Designing an antibody Fv against a PaaR repeat-containing protein

A glutamate, the only acidic residue in the site, sits just after a proline in a loop of the target, a PaaR repeat-containing protein from Pseudomonadota. The structures and binding outcomes described here are all computed predictions, with no measurements behind them.

Target sequence: MPAVTLKGHMGSGHGCWPPRPNVEGESRFTVRGIPVHCQGHAWGAHTCPSIPETHASILAAGAPRFTVAGRQIGRIGDPVACGSTVAQGETRFTVGG

Starting Fv: VH: QVQLQESGPGLVKPSETLSLTCTVSGFFSELDSWHWVRQAPGKGLEWLGVINIKGLTYYNTPFTSRLTISVDTSKNQFSLKLSSVTAADTAVYYCARHYLTAMDHWGQGTLVTVSS VL: EIVLTQSPDFQSVTPKEKVTITCRASQSVNYNLHWYQQKPDQSPKLLIKHAFALESGIPSRFSGSGSGTDFTLTINSLEAEDAATYYCQQEKDLPRTFGQGTKLEIK

This is the structural model for those sequences.
Amino acid sequence: MPAVTLKGHMGSGHGCWPPRPNVEGESRFTVRGIPVHCQGHAWGAHTCPSIPETHASILAAGAPRFTVAGRQIGRIGDPVACGSTVAQGETRFTVGG
Amino acid sequence: QVQLQESGPGLVKPSETLSLTCTVSGFFSELDSWHWVRQAPGKGLEWLGVINIKGLTYYNTPFTSRLTISVDTSKNQFSLKLSSVTAADTAVYYCARHYLTAMDHWGQGTLVTVSS
Amino acid sequence: EIVLTQSPDFQSVTPKEKVTITCRASQSVNYNLHWYQQKPDQSPKLLIKHAFALESGIPSRFSGSGSGTDFTLTINSLEAEDAATYYCQQEKDLPRTFGQGTKLEIK
């Protein structure tokens, strides 16, 4: 089962856009004091050096059957809307699909 | 609150150069990109190109030989020049800010008519 | 270049009716699809970003769904002020492209 991702955890990057962290989580549900990151929560900006675009994104989908405050909980491997995937999580807390 | 305003001649003769300026309230940042979009009368939206604060550009394929977009950060302006215009270039021209996710702020648009 | 095809081109609608507009991409755009509303003689206005995320200040009767190549804009209980032309736009690749538009008119 994939590990749950937390606020501040890293994505994979995509194409010429490098890895960067998410910046939002659900304050009502924490792991070691760190909010869990859920569907619709924000990802920070990243910049491709060769294309005139910097963009931020959101978690596009999480665990289909596990929600926190009405949002699917994010896990390693879940899609970020820009094309990244979640690359970091809390290994002691896992959620299946 | 960002605001964008297009300015320039509303009438351009065929074969001449269409030239427009977009004036932006506020400061340009590395998080912004600046777009031109046009709309011929009764038609849909057509994306023309983009520029960032460092002057890096990308132009839509049909316009690569005729279009120049430039930026002047000291004046909070970016501009469009389209050379060798014909009646097919008659349109409302919009400038727009892309901030992080989408083109979230648009100018009011300016009609440019190409006629003799 | 990614081509976006909207359906229908035009629809005559009744207030309070549920309205559905579709956008099909020629190749996957993942979730990088936005919806704009354009009322007559006005600039386009961003409604929905990333296929499903409602822009701030947009009424909750608007919603979006889809991923990959097939996307839907839904207006739940249409209001008279929703008469406009709606465009989808992709941000997966350069050049950016728009759908041809869907015009909604009130019966």
């Amino acid at each position: 089962m994939p590990a749950v991702t937390l606020k501040g955890h890293m994505g994979s990057g995509h194409g010429c856009w490098p890895p960067r962290p998410n910046v939002e989580g659900e304050s009502r549900f924490t792991v070691r004091g760190i909010p869990v990151h859920c569907q619709g929560h924000a990802w920070g900006a990243h910049t491709c050096p060769s294309i005139p675009e910097t963009h931020a994104s959101i978690l596009a989908a999480g665990a289909p059957r596990f929600t926190v405050a009405g949002r699917q909980i994010g896990r390693i491997g879940d899609p970020v809307a820009c094309g990244s995937t979640v690359a970091q999580g809390e290994t002691r807390f896992t959620v299946g699909g | 609150q960002v605001q964008l305003q297009e300015s320039g001649p509303g009438l351009v003769k065929p074969s001449e150069t269409l030239s427009l300026t977009c004036t932006v309230s506020g400061f340009f940042s590395e998080l912004d990109s600046w777009h031109w979009v046009r709309q011929a009368p009764g038609k849909g939206l057509e994306w023309l190109g983009v520029i960032n604060i460092k002057g890096l550009t990308y132009y839509n394929t049909p316009f690569t030989s005729r279009l120049t977009i430039s930026v002047d950060t000291s004046k909070n302006q970016f501009s469009l020049k389209l050379s060798s215009v014909t009646a097919a270039d008659t349109a409302v021209y919009y400038c727009a800010r892309h901030y992080l996710t989408a083109m979230d702020h648009w100018g009011q648009g300016t009609l440019v008519t190409v006629s003799s | 270049e990614i081509v976006l095809t909207q359906s229908p081109d035009f629809q005559s609608v009744t207030p309070k009716e549920k309205v559905t507009i579709t956008c099909r991409a020629s190749q996957s755009v993942n979730y990088n699809l936005h919806w704009y509303q354009q009322k007559p003689d006005q600039s386009p206005k961003l409604l929905i970003k990333h296929a499903f995320a409602l822009e701030s200040g947009i009424p909750s009767r608007f919603s979006g769904s889809g991923s990959g190549t097939d996307f839907t804009l839904t207006i739940n209980s249409l209001e008279a002020e929703d008469a406009a032309t709606y465009y989808c736009q992709q941000e997966k690749d350069l050049p950016r492209t728009f759908g041809q538009g869907t015009k909604l008119e009130i019966k």

Numbering is sequential along each chain. Binder residues carry the label VH or VL, and unlabelled residues belong to the target. Initially, that glutamate, Glu53, forms a salt bridge with VL Arg96, while CDR-H2 rests against Ser50, Ile51 and Pro52. CDR-H3 meets Ala56, and the VL loops cover Ile58, Ala60 and Ala81. Each variant is compared with the parent, the best design so far.

What does VH Asn52Leu + VH Thr57Val + VL Asn32Arg do?

Prediction: Predicted binding is reduced, and the starting design stays. In the parent, VH Asn52 lies against Pro52, VH Thr57 grazes it, and VL Asn32 hydrogen-bonds to the Ala81 backbone. The variant cannot be placed reliably on the target, and no single replacement can be blamed.

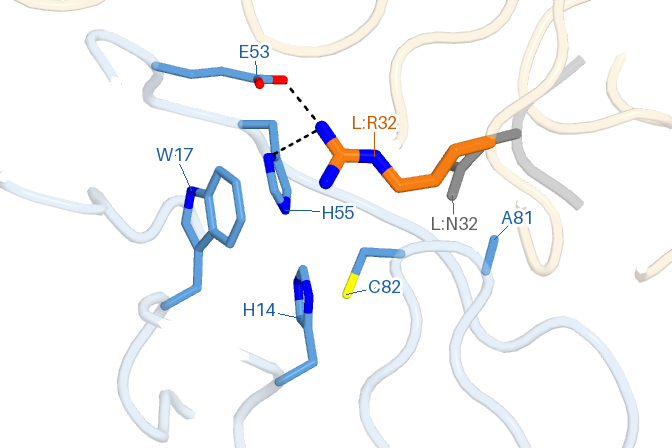
VL Asn32Arg near target Glu53, His55, Ala81 and Cys82, with the old side chain gray, the new one orange and target residues blue. Each close-up shows one of several predicted models, with close polar atoms joined by dashes; the text counts only contacts that most of the models share.

How does VL Asn32Phe fare?

Prediction: It reduces predicted binding and is dropped. No dependable model of the complex emerges. A phenyl ring cannot supply asparagine's hydrogen bond to the Ala81 backbone, and its bulk may also be hard to accommodate.

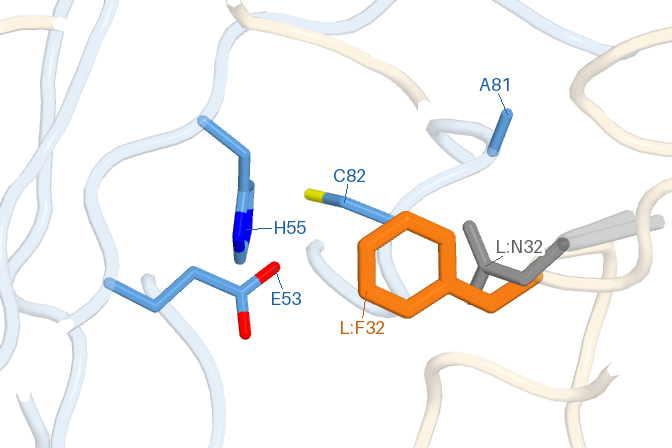
VL Asn32Phe beside target Glu53, His55, Ala81 and Cys82.

What follows from VH Tyr58Arg?

Prediction: Predicted binding is improved, making this the new parent. Arginine keeps tyrosine's contact with Pro52 and adds a hydrogen bond to the Ser50 backbone, while VH Val50, also in CDR-H2, now meets Pro52. A long side chain tipped with hydrogen-bond donors seems to suit a loop offering both a nonpolar ring and backbone carbonyls.

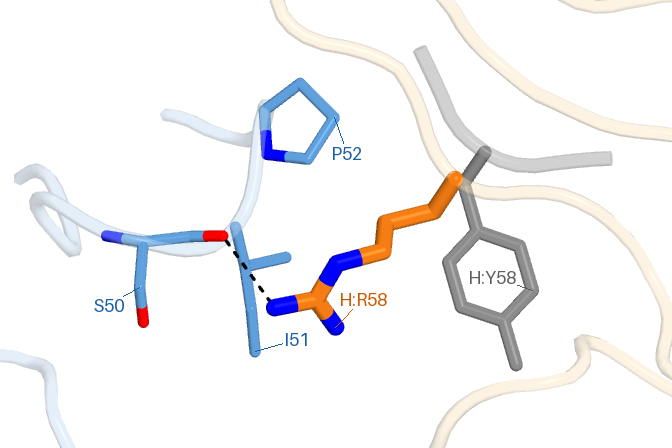
VH Tyr58Arg with target Ser50, Ile51 and Pro52.

What happens with VH Val50Leu?

Prediction: The parent stays, as predicted binding is reduced. Valine sits against Pro52, whereas the leucine variant has no trustworthy bound arrangement. The longer side chain may crowd the proline.

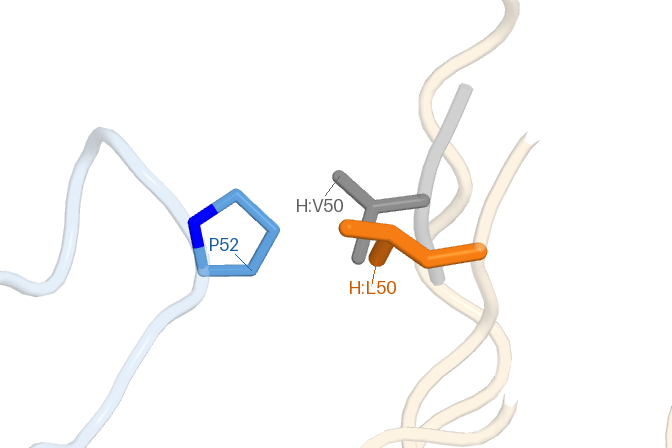
VH Val50Leu next to target Pro52.

What is the effect of VH Leu100Gly?

Prediction: Predicted binding is sharply reduced, and leucine is retained. This CDR-H3 leucine touches Ala56 and shares a backbone-to-backbone hydrogen bond with it. With glycine, the placement of the Fv becomes uncertain. Glycine could in principle make the same bond, so lost packing and a looser loop are plausible causes.

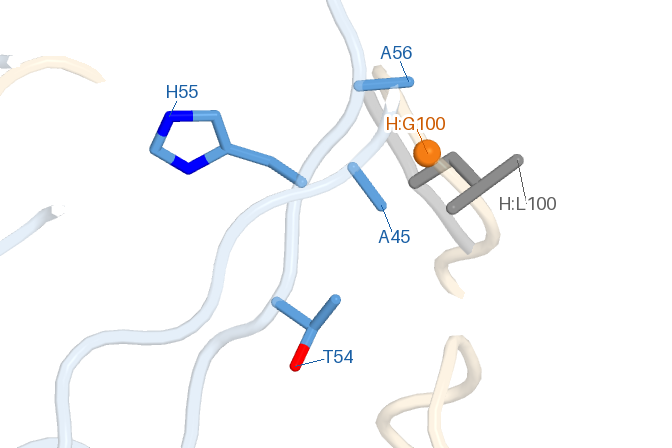
VH Leu100Gly among target Ala45, Thr54, His55 and Ala56.

How does VH His98Tyr compare?

Prediction: It improves predicted binding and is carried forward. Histidine in this CDR-H3 position contacts only Glu53, while tyrosine reaches His55 too. The larger ring's coverage of the loop apparently outweighs a lost contact between VL His50 and Ser57.

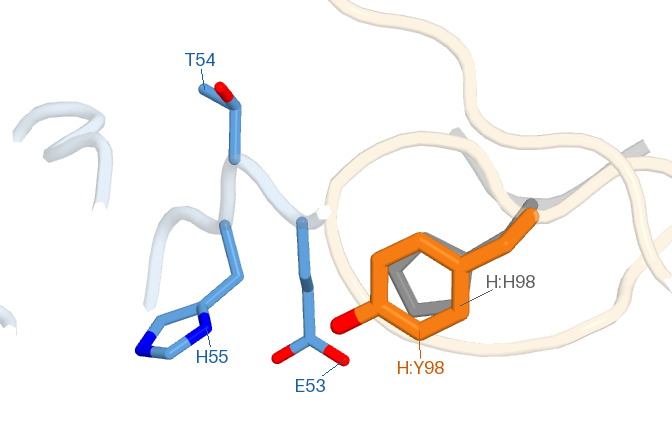
VH His98Tyr alongside target Glu53, Thr54 and His55.

What comes of VH Thr57Val + VH Ala102Gly + VL Leu94Val?

Prediction: Predicted binding is improved, and all three enter the parent. Their own contacts hardly change: VH position 57 still grazes Pro52, VH position 102 has no lasting target contact, and VL position 94 still rests on Ile51. Elsewhere, VH Ser33 gains a hydrogen bond to the Pro52 backbone and VL His50 regains Ser57. The loops may settle differently, though the responsible replacement is unknown.

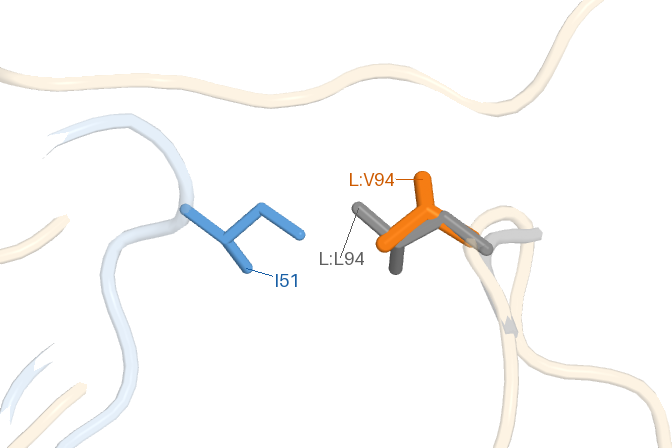
VL Leu94Val beside target Ile51.

What does VH Leu56Trp do?

Prediction: This replacement reduces predicted binding and is set aside. Leucine in CDR-H2 spans Ser50, Ile51 and Pro52, whereas tryptophan touches Pro49 and Pro52. VH Val50 and VH Arg58 lose their packing against Pro52, and VH Ser33 loses its hydrogen bond. The bulky indole probably shifts the loop out of its cradle.

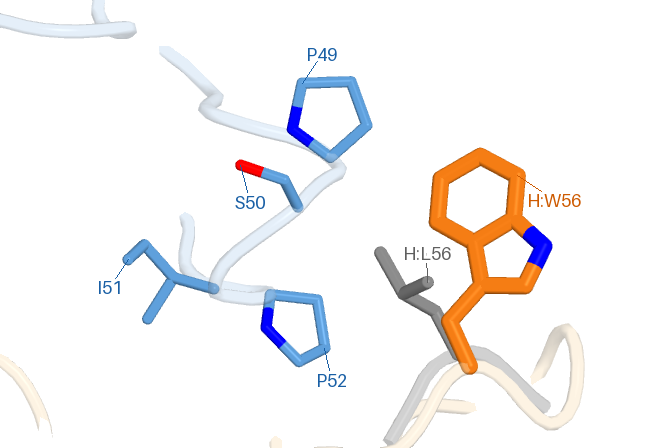
VH Leu56Trp with target Pro49, Ser50, Ile51 and Pro52.

How does VH Leu31Ser + VH Arg58Asn + VL Phe52Ile fare?

Prediction: Predicted binding is greatly reduced, so none is kept. Serine only brushes Thr54, where leucine packs. Asparagine loses arginine's bond to Ser50 and scarcely reaches Pro52, and isoleucine keeps Ile58 but gives up Ala60. The VH Ser33 hydrogen bond also goes. A new one from VH Tyr98 to Glu53 seems too little to offset three smaller side chains.

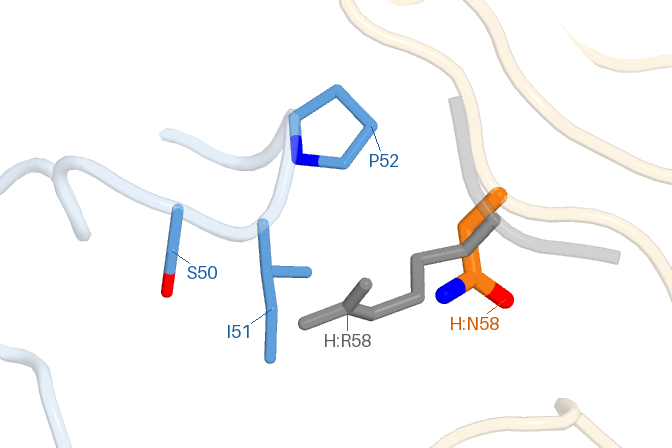
VH Arg58Asn near target Ser50, Ile51 and Pro52.

What about VL Asn30Ser?

Prediction: Predicted binding is essentially unchanged, and the parent keeps asparagine. This CDR-L1 residue only skims Gly83, and serine makes no consistent contact, which suggests little is at stake at this edge.

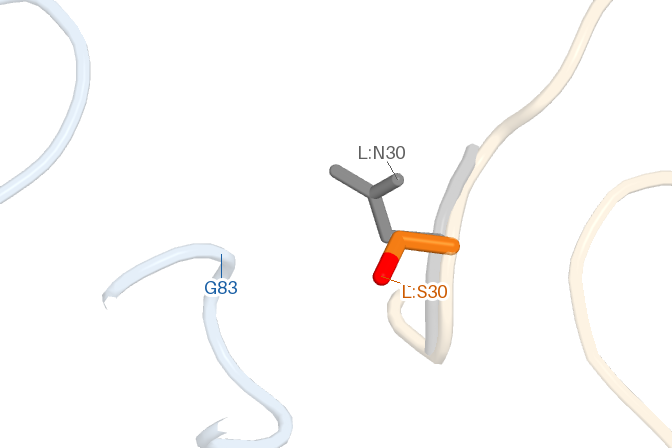
VL Asn30Ser near target Gly83.

What follows from VH Val57Ile + VH Leu100Ser + VL His50Gln?

Prediction: The combination strongly reduces predicted binding and is discarded. In the parent, VH Val57 grazes Pro52, VL His50 meets Ser57 and Ala81, and VH Leu100 lies along Thr54, His55 and Ala56. The variant's contacts are too uncertain to describe. Losing the leucine would fit the glycine result, but the other replacements may contribute.

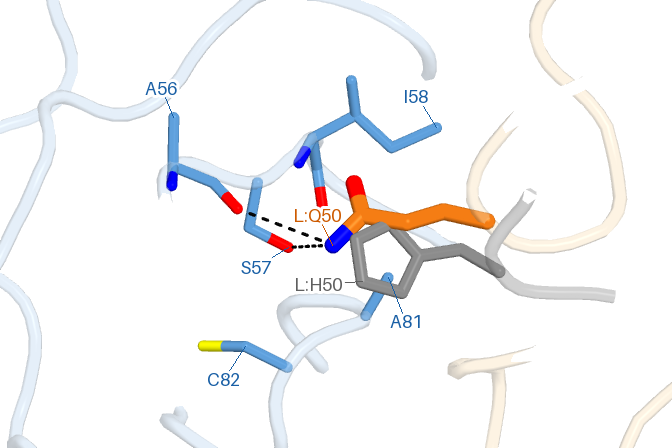
VL His50Gln among target Ser57, Ile58 and Ala81.

What happens with VH Leu100Arg?

Prediction: Predicted binding is reduced, leaving the parent in place. Arginine preserves both the backbone bond and the packing with Ala56, but loses Thr54 and His55. Its long aliphatic stem may partly stand in for leucine, which would explain a milder loss than with glycine.

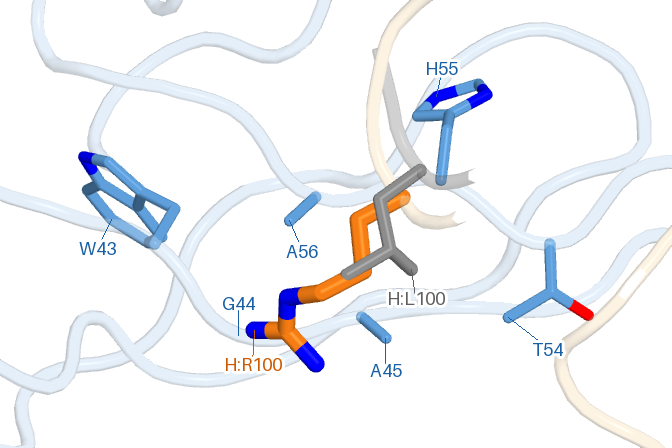
VH Leu100Arg with target Trp43, Thr54, His55 and Ala56.

How does VH Tyr98Asn + VL Asn30Tyr + VL His50Phe + VL Val94Leu compare?

Prediction: With predicted binding much reduced, none is adopted. VH Asn98 loses tyrosine's hold on Glu53 and His55, and VL Leu94 merely brushes Ile51 and Pro52. VL Phe50 adds Ile58 to its contacts, while VL Tyr30 trades a faint touch on Gly83 for one on Ala81. VH Leu31 leaves Thr54, and the hydrogen bonds from VH Ser33 and VH Leu100 disappear. The grip on the central loop appears to loosen broadly.

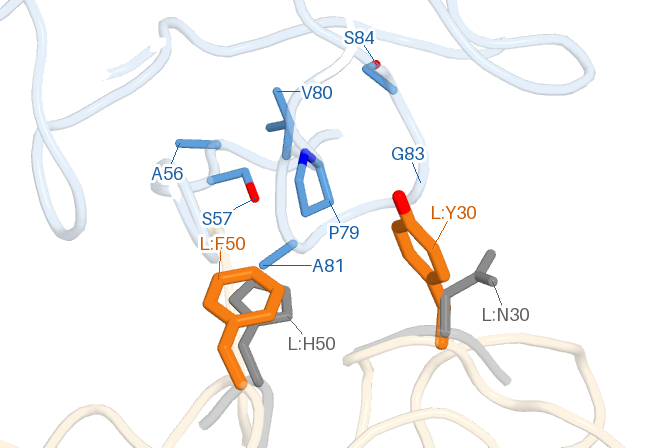
VL His50Phe + VL Asn30Tyr near target Ser57, Pro79, Ala81 and Gly83.

What comes of VH Leu31Val + VH Val57Thr + VH Met103Ile + VL Glu91Thr?

Prediction: Together they improve predicted binding and form the new parent. VH Val31 maintains the Thr54 contact, the restored VH Thr57 still grazes Pro52, and VH position 103 remains without a regular partner. VL Thr91 makes no stable contact, but it removes a negative charge from beside Glu53. Relief of that repulsion is a reasonable explanation, although no variant isolates it. VH Thr101 also gains Ala56, while VL His50 loses Ser57.

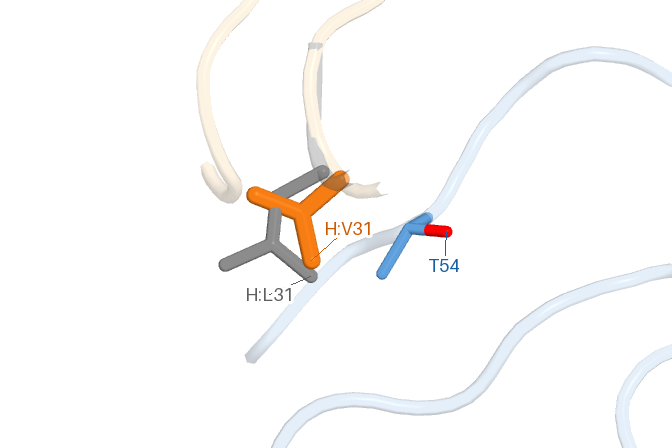
VH Leu31Val beside target Thr54.

What does VH Asn52Phe + VH Arg58Val + VL Ala53Trp + VL Arg96Ile do?

Prediction: Predicted binding is severely reduced, and the parent stands. The complex cannot be modelled with confidence. The replacements remove the side chains that bond to Ser50 and pair with Glu53, and put large rings where VH Asn52 meets Pro52 and VL Ala53 skims Ile58. Either lost polar bonds or crowding could be responsible.

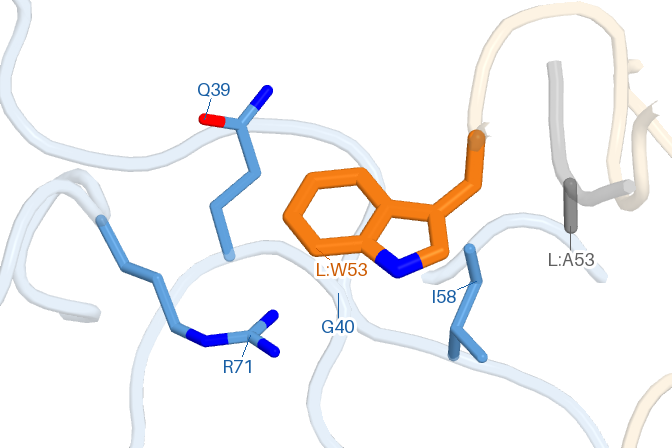
VL Ala53Trp among target Gln39, Gly40, Ile58 and Arg71.

What is the effect of VH Tyr98Lys?

Prediction: Tyrosine stays, because predicted binding is greatly reduced. Lysine still lies against Glu53 and even forms a salt bridge with it, but loses His55. VH Ser33 gains packing against Glu53, and VH Leu100 takes over the Ala56 packing from VH Thr101. Since VL Arg96 already pairs with Glu53, a second positive charge may be worth much less than a ring spanning two residues.

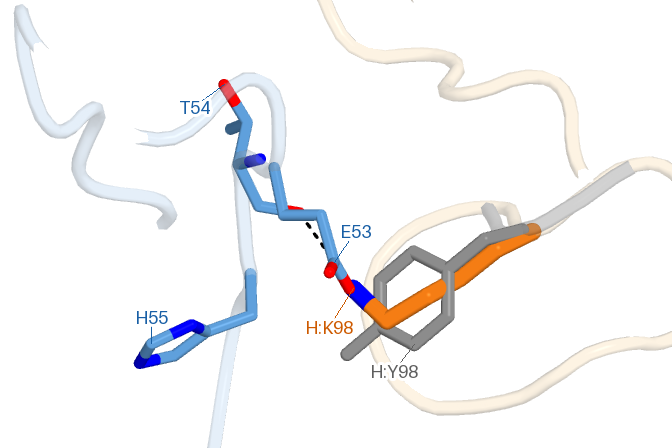
VH Tyr98Lys alongside target Glu53, Thr54 and His55.

How does VH Leu100Ala fare?

Prediction: It sharply reduces predicted binding and is not kept. The backbone bond to Ala56 gives way to faint contacts with His55 and Ala56. VH Tyr98 loses His55, VH Thr101 loses Ala56 and VL Val94 loses Ile51, although VL Asn32 gains a bond to the Ala81 backbone and VL His50 reaches Ile58. Leucine's bulk probably helps position the CDR-H3 backbone.

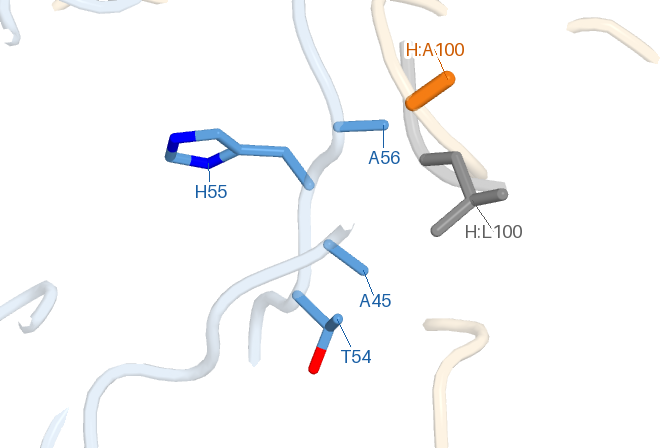
VH Leu100Ala among target Ala45, Thr54, His55 and Ala56.

The best design overall carries VH Leu31Val + VH Tyr58Arg + VH His98Tyr + VH Ala102Gly + VH Met103Ile + VL Glu91Thr + VL Leu94Val. Its predicted binding is greatly improved over the start, with moderate confidence in the modelled interface.

Final Fv: VH: QVQLQESGPGLVKPSETLSLTCTVSGFFSEVDSWHWVRQAPGKGLEWLGVINIKGLTRYNTPFTSRLTISVDTSKNQFSLKLSSVTAADTAVYYCARYYLTGIDHWGQGTLVTVSS VL: EIVLTQSPDFQSVTPKEKVTITCRASQSVNYNLHWYQQKPDQSPKLLIKHAFALESGIPSRFSGSGSGTDFTLTINSLEAEDAATYYCQQTKDVPRTFGQGTKLEIK

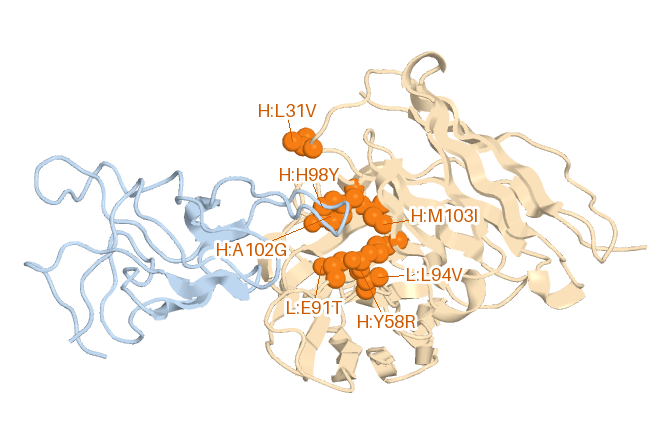
The whole final complex, with the target pale blue, the binder pale orange and side chains that differ from the start as orange spheres.

What does this target want from a binder?

The predictions favor a close fit around the loop from Ser50 to Ala56. Single replacements give the clearest support to arginine at VH 58, which bonds to the Ser50 backbone, tyrosine at VH 98, which spans Glu53 and His55, and leucine at VH 100, whose backbone pairs with Ala56. Around Pro52 they favor modest aliphatic side chains, VH Val50 and VH Leu56, and near the backbone of Ala81 and Cys82 the small, polar VL Asn32.

Less directly, they favor a positive VL Arg96 and a neutral VL position 91 near Glu53, with VH Val31 on Thr54, VL Val94 on Ile51 and the VL Phe52 ring across Ile58 and Ala60. They argue against extra bulk at VH 50, VH 56 or VL 32, against shrinking VH Leu100 or making it arginine, and against trading the VH Tyr98 ring for another salt bridge.